# Design review: a nanobody against a DUF6884 domain-containing protein

Target, DUF6884 domain-containing protein: MKIYITHCSAQKNDLVKGSAVPPDVLYTSSKIQGFINNCKKLNVEWAIFSDLYGVIFSYEQIEWYDKHPNKVTETEYQQLLSEFDEKLRNYSEIWFYHHPKYFHKIYKRILDETTLKNKLHTFTHIYEIT

Starting nanobody, numbered sequentially rather than by an antibody scheme: DVQLQASGGGSVQAGGSLRLSCVASQNISRNNPMGWYRQVPGSQRERVALIAGISAIYAGSVEGRFTISRDNAKNSIYLQMNNLKPEDSAVYYCRASGRETYWGQGTQVTVSS

In silico complex, binder last:
């Protein structure tokens, strides 16, 4: 079983403040929507990695938030890493999007420090999703 | 199904403190965001605090005065409310999210001047 993951973005749907909604309703950037739509078209599992929530599966409901990745503390990072490993341990393949121009150091640290590294792959284009 | 039981409300004079508790009927994983909301009659519920794992965010009106915390061993979250003001008077509700959203029953907080 494989899963495709991209990191979150700052662009969120302000109309859903006060509600818990799925990540495809919450995140509004064209890159995230393109990723999600491609995964849905191909019927593959996907998730969003959030600086606050960690791994958000497509079926989870989460609330609007404002958290910059530069504001992630070391203690918060360790929790994000622990949760990453816990939530994803049952997948045989984990595909994490690596943005060609920008990739925040916290995402790079996750990829370098995860205990799931032997199952971890990166991709740079949504067309690599199969 | 998760059932949430909120408690700890009451009456206090301005400047006082209260601690709210919310106990879940089932084990809530550390991945389930939980939070506190409040509502004054005739207004929409507003989020006061949210906790995801160990990370917490607060409404601007309560930042520095309120602290949300989680005790996973007790399936509970707490809201420590310090330096209470009359405008903090409301019914307080706890919430958990994930596959489904669950609300607790409200607990009344009344702050007199």
């Amino acid at each position: 079983m494989k899963i495709y993951i991209t990191h979150c973005s700052a662009q969120k749907n302000d109309l859903v403040k006060g509600s818990a909604v799925p990540p495809d309703v919450l995140y509004t950037s064209s890159k995230i929507q393109g990723f999600i739509n491609n995964c849905k078209k191909l019927n593959v599992e996907w998730a969003i990695f959030s600086d606050l929530y960690g791994v958000i599966f497509s079926y989870e409901q989460i609330e609007w938030y404002d958290k910059h990745p530069n504001k992630v503390t070391e203690t918060e990072y360790q929790q994000l890493l622990s949760e990453f490993d816990e939530k994803l341990r049952n997948y045989s393949e984990i595909w994490f999007y690596h943005h060609p121009k920008y990739f925040h150091k916290i995402y790079k640290r996750i990829l370098d420090e995860t205990t799931l590294k032997n199952k971890l792959h990166t991709f740079t284009h949504i067309y690599e999703i199969t | 199904d998760v059932q949430l039981q909120a408690s700890g409300g009451g009456s206090v004079q301005a400047g006082g403190s209260l601690r709210l508790s919310c106990v879940a009927s089932q084990n809530i994983s550390r991945n389930n965001p939980m939070g506190w909301y409040r509502q004054v009659p005739g207004s929409q519920r507003e989020r006061v605090a949210l906790i995801a794992g160990i990370s917490a965010i607060y409404a601007g009106s309560v930042e520095g005065r309120f602290t949300i915390s989680r005790d996973n061993a007790k399936n509970s979250i707490y809201l420590q409310m310090n330096n209470l003001k009359p405008e903090d008077s409301a019914v307080y509700y706890c919430r958990a999210s994930g596959r489904e959203t669950y609300w607790g029953q409200g607990t009344q907080v009344t702050v007199s001047s």

All structures and binding effects here were predicted by a model, and experiments might show something different.

## Round 1: T101→N

The mutation T101→N, in the nanobody's CDR3, ranked about the same as the starting design. Threonine had hydrogen-bonded to the target's Q61, and asparagine did so too. Either small polar side chain apparently served as a partner for the glutamine amide. The starting sequence remained the working design.

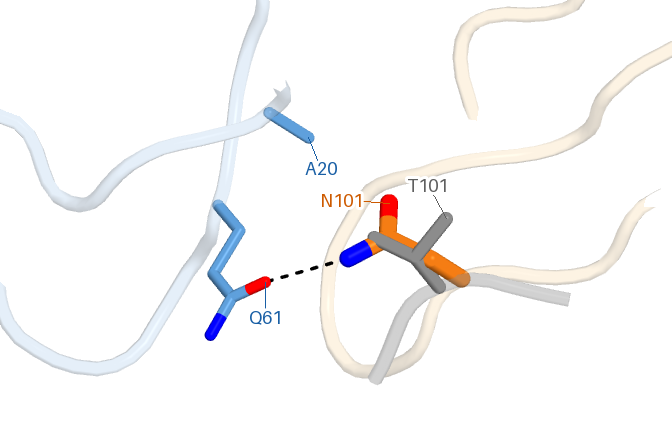
T101→N near target A20 and Q61, with the old side chain in gray, the new one in orange and target residues in blue. Throughout, dashed lines are the polar contacts of just the one model drawn; the description keeps to bonds found in a majority of the models.

## Round 2: N31→L + S97→T

Predicted affinity fell sharply with N31→L in CDR1 and S97→T in CDR3. N31 had rested against target E83 and K87, while S97 had hydrogen-bonded to the backbone of target Q61. The variant could not be placed reliably on the target, so its contacts were unknown.

Leucine may have been a poor neighbour for two charged residues, or threonine's extra methyl may have crowded a close approach to the backbone. The two effects could not be separated, and both mutations were dropped.

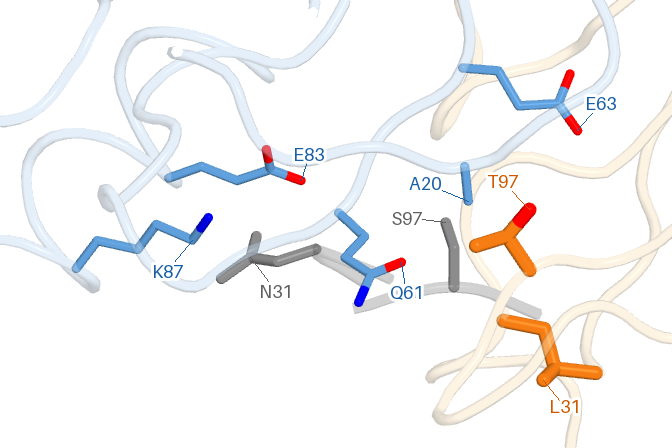
N31→L + S97→T, shown with target A20, Q61, E63, E83 and K87.

## Round 3: I57→F + T101→F

Two phenylalanines, I57→F in CDR2 and T101→F in CDR3, made the design rank far worse. Beforehand, I57 had packed against target Y65 and T101 had bonded to target Q61; afterwards, no dependable binding arrangement emerged. Phenylalanine lacks threonine's hydroxyl, and either ring might have been too bulky for its site. Neither was kept.

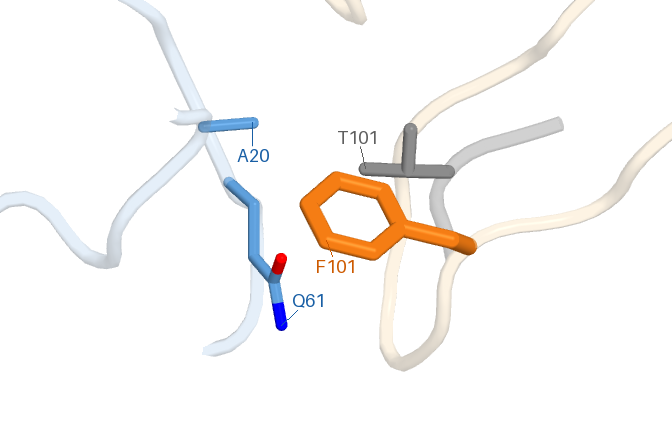
T101→F beside target A20 and Q61.

## Round 4: E100→A

Computed binding went up with E100→A in CDR3. Glutamate and alanine both only grazed target Q61, so direct contacts did not explain the gain. One possibility was electrostatic: the target carries E60 and E63 on the same loop, and removing a negative charge from the nanobody may have eased repulsion. A100 entered the working design.

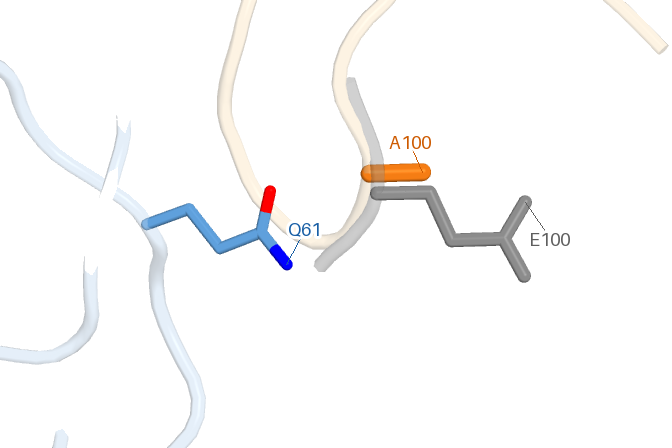
E100→A next to target Q61.

## Round 5: P33→Y

The CDR1 mutation P33→Y left the ranking essentially unchanged. Proline had lain against target Y53. Tyrosine kept that contact, extended to target E60 and I62, and hydrogen-bonded to target E60 and K87. Meanwhile, the nanobody's N31 lost its packing against target E83.

That loss, or the cost of stripping water from polar groups, may have offset the new interactions. The working design retained P33.

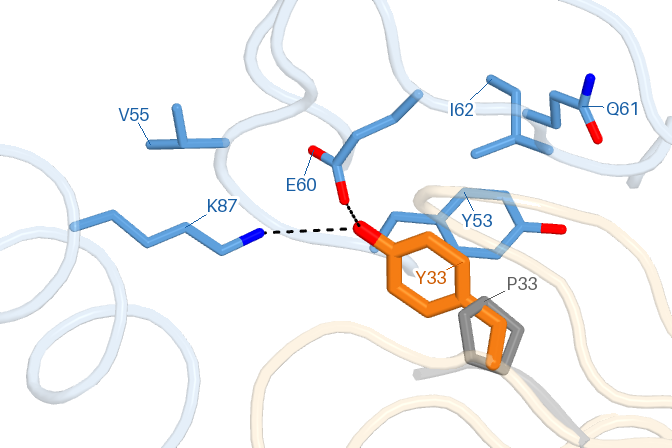
P33→Y among target Y53, E60, I62 and K87.

## Round 6: R95→K

With R95→K in CDR3, the design ranked worse. Arginine had formed a salt bridge with target E63, packed against it, and hydrogen-bonded to the backbone of target G18. Lysine preserved only the salt bridge.

Positive charge alone therefore seemed insufficient. Arginine's flat guanidinium group can donate hydrogen bonds in several directions, which probably let it engage two target loops at once. R95 stayed.

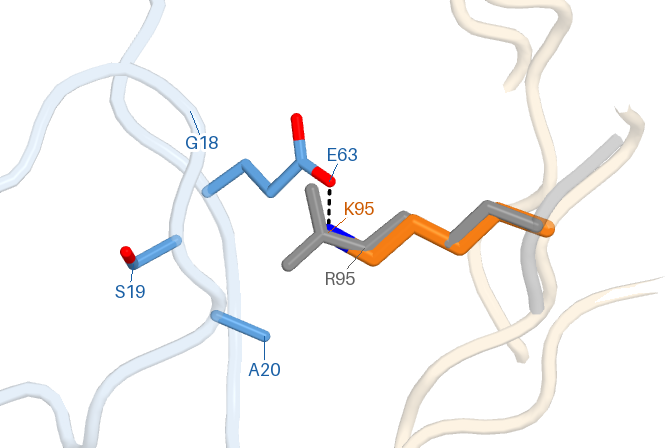
R95→K with target G18, S19, A20 and E63.

## Round 7: G98→N + R99→Y

Computed binding dropped steeply when the CDR3 mutations G98→N + R99→Y were made together. G98 had shared a backbone-to-backbone hydrogen bond with target Q61, and R99 had both packed against and hydrogen-bonded to target Y59. The variant's position on the target was too uncertain to interpret.

Glycine may have allowed a loop shape needed for the backbone bond, and losing arginine also removed a positive charge near an acidic stretch of the target. Either could have mattered, and the pair was discarded.

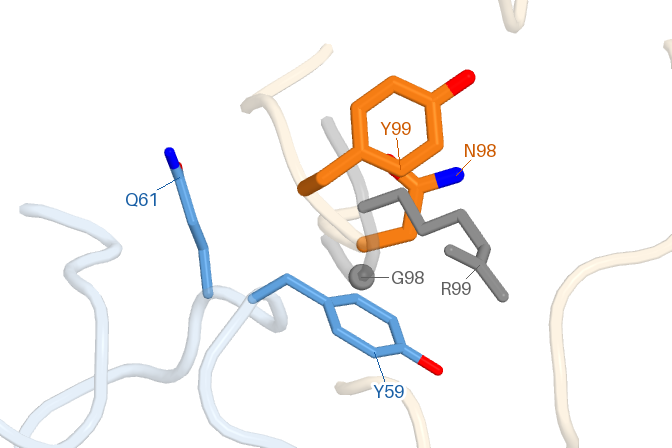
G98→N + R99→Y alongside target Y59 and Q61.

## Round 8: R95→I

R95→I in CDR3 ranked far worse than the working design. No trustworthy complex was predicted, but a short, branched hydrocarbon could supply neither arginine's salt bridge to target E63 nor its hydrogen bond to target G18. Read alongside the milder loss with lysine, this suggested that both the charge and the shape of arginine contributed. R95 was again retained.

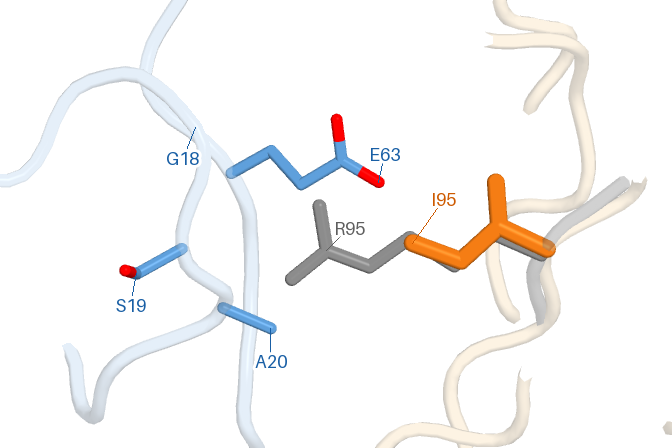
R95→I laid onto the earlier design's pose, with target G18, S19, A20 and E63.

## Round 9: G53→R

Predicted affinity rose with G53→R in CDR2. Glycine had made no consistent contact with the target. Arginine reached along a target helix, hydrogen-bonding to Q79 and S82, packing against Q79 and E83, and forming a salt bridge with E86.

A long, positively charged side chain plausibly suited this acidic, polar surface, with its stem lying on the helix and its tip meeting oxygen atoms. R53 joined A100 in the working design.

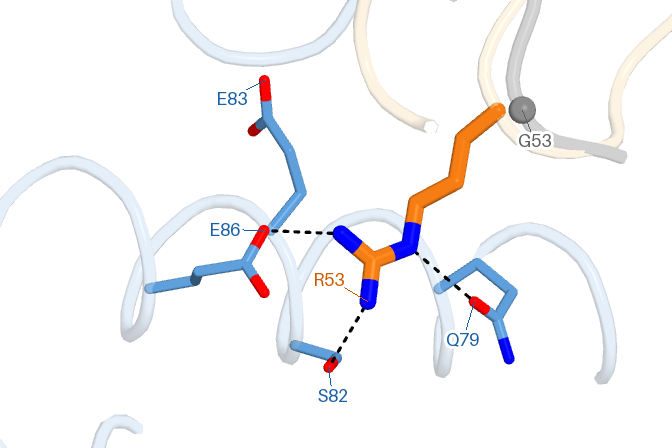
G53→R with target Q79, S82, E83 and E86.

## Round 10: P33→N + S55→R

Combining P33→N in CDR1 with S55→R in CDR2 made little difference to computed binding. N33 touched target Y53 as proline had. S55 had packed against and hydrogen-bonded to target E76. R55 gave up that hydrogen bond for one to the backbone of target L52, lay against target L52, E76 and L80, and formed a salt bridge with target E83.

Elsewhere, the nanobody's R53 gained a salt bridge to target E83 but lost its hydrogen bonds to target Q79 and S82. Nanobody T101 picked up contact with target A20, while I54 lost contact with target T75. The interface appeared to have traded interactions without a net benefit, and neither mutation was carried forward.

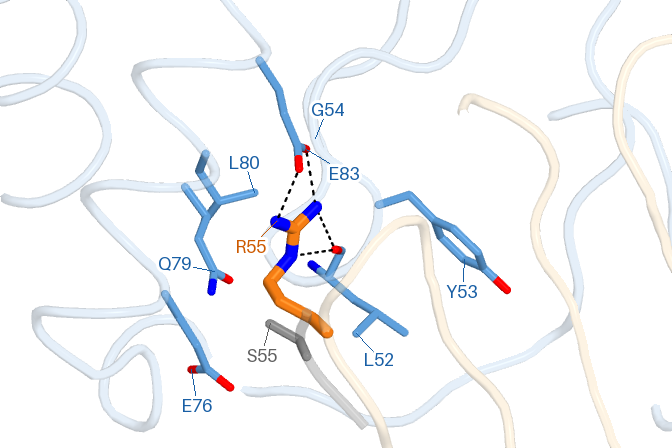
S55→R amid target L52, Y53, E76, Q79, L80 and E83.

## Round 11: A56→T

The ranking held steady after A56→T in CDR2. Neither alanine nor threonine made lasting contact with the target, so the added hydroxyl and methyl presumably had little to act on. The working design kept A56.

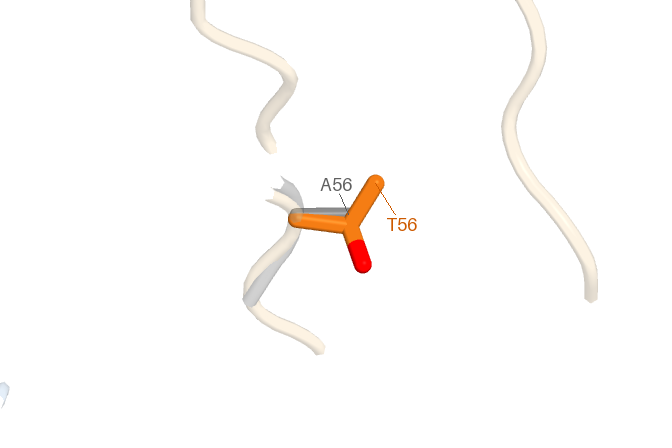
A56→T, with no target residue close enough to be drawn.

## Round 12: N31→F + P33→Y

The CDR1 pair N31→F + P33→Y ranked better. N31 had packed against target E83 and K87 and hydrogen-bonded to target E86, whereas F31 had no persistent target contact. Y33 kept proline's contact with target Y53, added packing against target I62 and E63, and hydrogen-bonded to E63.

Other nanobody contacts shifted too. N32 now lay against target E60 and I62, and R47 against target E63. Lost were the salt bridge from R30 to target E86, the packing of L50 against target Y53, and the hydrogen bond from R53 to target Q79.

CDR1 thus seemed to shift its hold from the helix to the target's E60–E63 loop. P33→Y alone had been neutral in an earlier background, and N31→F was not tested alone, so the gain could be assigned only to the pair. Both entered the working design.

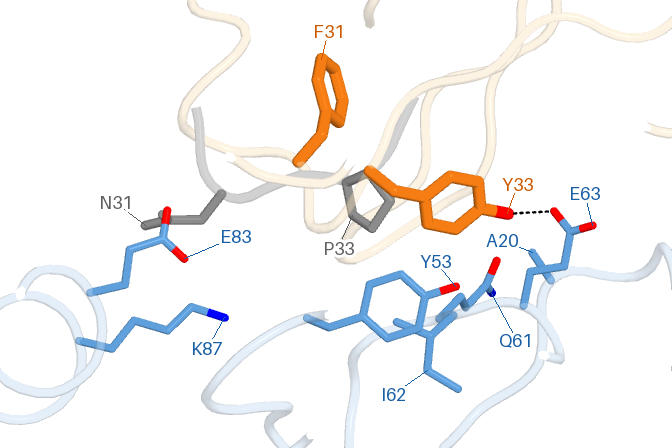
N31→F + P33→Y with target Y53, I62, E63, E83 and K87.

## Round 13: A56→T

Repeated on the updated working design, A56→T left predicted affinity about where it was. This CDR2 position still did not engage the target with either side chain. The nanobody's R53 lost its packing against target E83, at no evident cost. The mutation was not adopted.

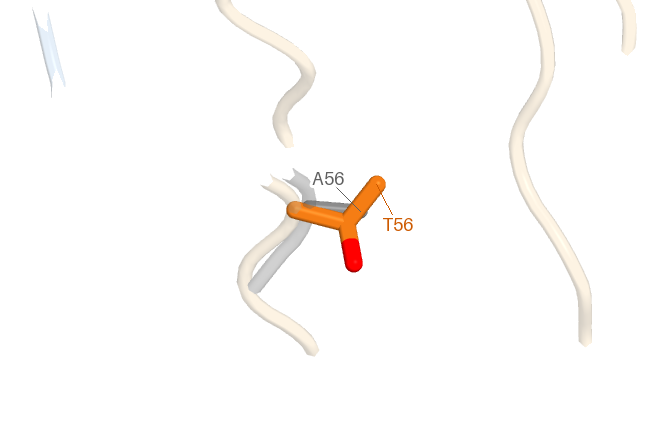
A56→T in close-up, with no target residue near enough to appear.

## Round 14: A52→F + S55→W

A large fall in predicted affinity followed A52→F + S55→W, both in CDR2. A52 had nestled against target L52 and Y53, and S55 had touched and hydrogen-bonded to target E76. The model found no convincing placement for the variant.

Two large rings replacing two small side chains may have kept CDR2 from seating against the target, although the share of each was unknown. Both mutations were set aside.

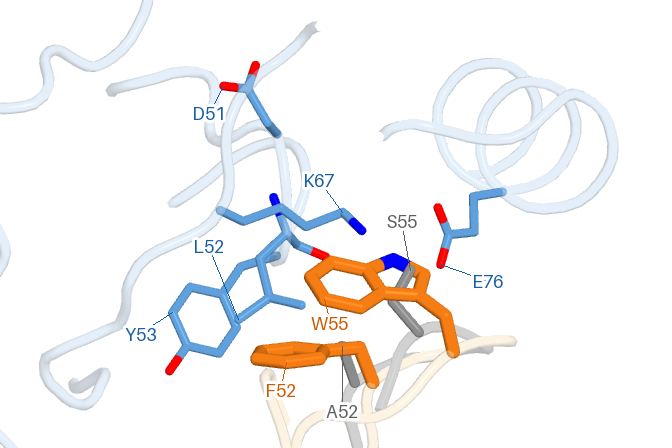
A52→F + S55→W laid onto the earlier design's pose, with target D51, L52, Y53, K67 and E76.

## Round 15: S55→Y

Computed binding went down with the single CDR2 mutation S55→Y. Tyrosine packed against target L52, K67 and E76 but did not reproduce serine's hydrogen bond to E76. The nanobody's N32 also lost its packing against target E60.

Broader packing apparently did not repay these losses. Size alone was an unlikely explanation, since arginine had been tolerated here as part of round 10's pair, where it made polar interactions of its own. S55 remained.

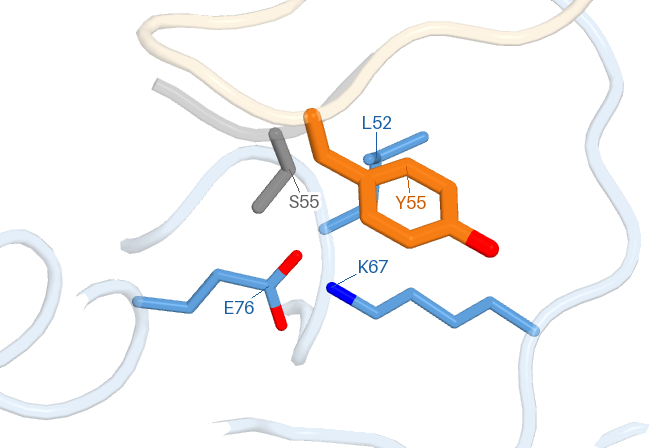
S55→Y near target L52, K67 and E76.

## Round 16: R53→K

R53→K in CDR2 ranked level with the working design. In this comparison, both side chains simply lay against target Q79 and E83. Unlike position 95, this site seemed to accept either long, positively charged residue, suggesting that the particular hydrogen bonds seen in round 9 were dispensable. The working design kept R53.

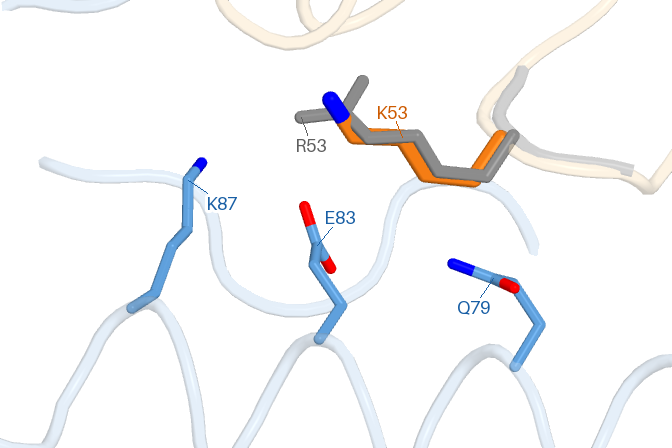
R53→K beside target Q79, E83 and K87.

## Round 17: S29→N + T101→S

Together, S29→N in CDR1 and T101→S in CDR3 raised predicted affinity. Position 29 had no stable target contact before or after. T101 had packed against target A20 and hydrogen-bonded to target Q61, while S101 only brushed them. The nanobody's R47 also stopped packing against target E63.

The contacts did not account for the improvement, and neither mutation was tested separately. Both were carried forward.

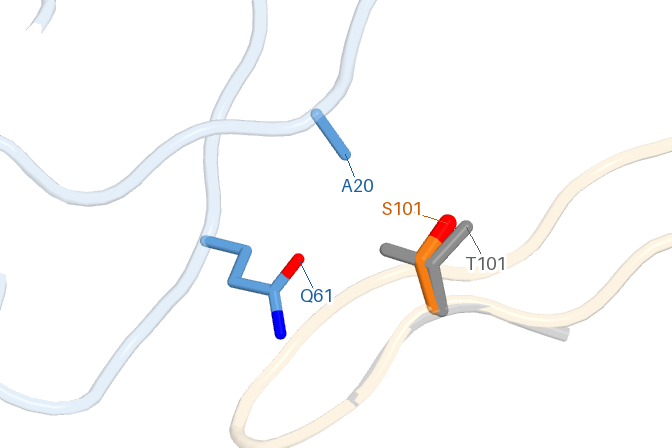
T101→S with target A20 and Q61.

## The final design

The best design overall came from round 17 and carried S29→N + N31→F + P33→Y + G53→R + E100→A + T101→S. It ranked far better than the start, and its interface was predicted with confidence.

Final nanobody: DVQLQASGGGSVQAGGSLRLSCVASQNINRFNYMGWYRQVPGSQRERVALIARISAIYAGSVEGRFTISRDNAKNSIYLQMNNLKPEDSAVYYCRASGRASYWGQGTQVTVSS

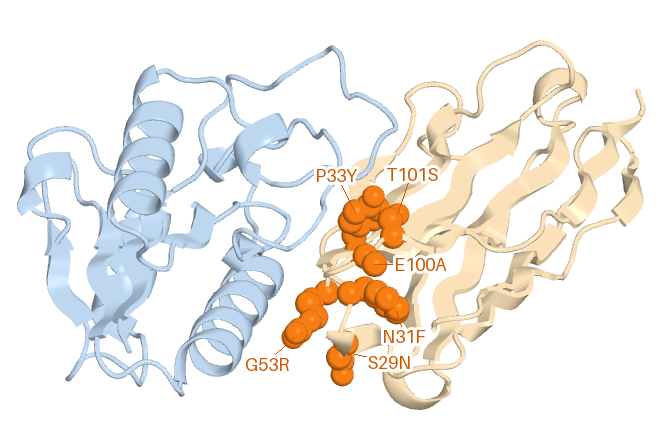
The whole final complex, with the target in pale blue, the nanobody in pale orange and the side chains that differ from the start as orange spheres.

## What this target wants from a binder

The predictions favored a largely polar grip centred on target E63. It received salt bridges from the nanobody's R95 and framework R47, and hydrogen bonds from Y33 and framework Y37. Arginine was preferred at 95, where it also reached the backbone of target G18. Nearby, nanobody N32 engaged target E60 and I62, while S97, G98 and R99 held target Q61 through hydrogen bonds involving backbone atoms. Alanine was favored over glutamate at 100, and small polar residues were accommodated at 101.

In CDR2, the best-ranked design had a small A52 against target L52 and Y53, I54 against target E76 and Q79, S55 bonded to target E76, and I57 against target Y65. Position 53 favored a long, positive side chain, arginine or lysine, facing the acidic helix.

The predictions argued against lysine or isoleucine at nanobody position 95 and tyrosine at 55. They also strongly disfavored the pairs that put aromatic rings at 52 and 55 or at 57 and 101, and those that altered S97–R99, though no single mutation in them could be blamed. Extra contacts alone did not reliably raise computed binding; the favored designs preserved the polar bonds to the target's Q61 backbone and E63 and suited its negative charge.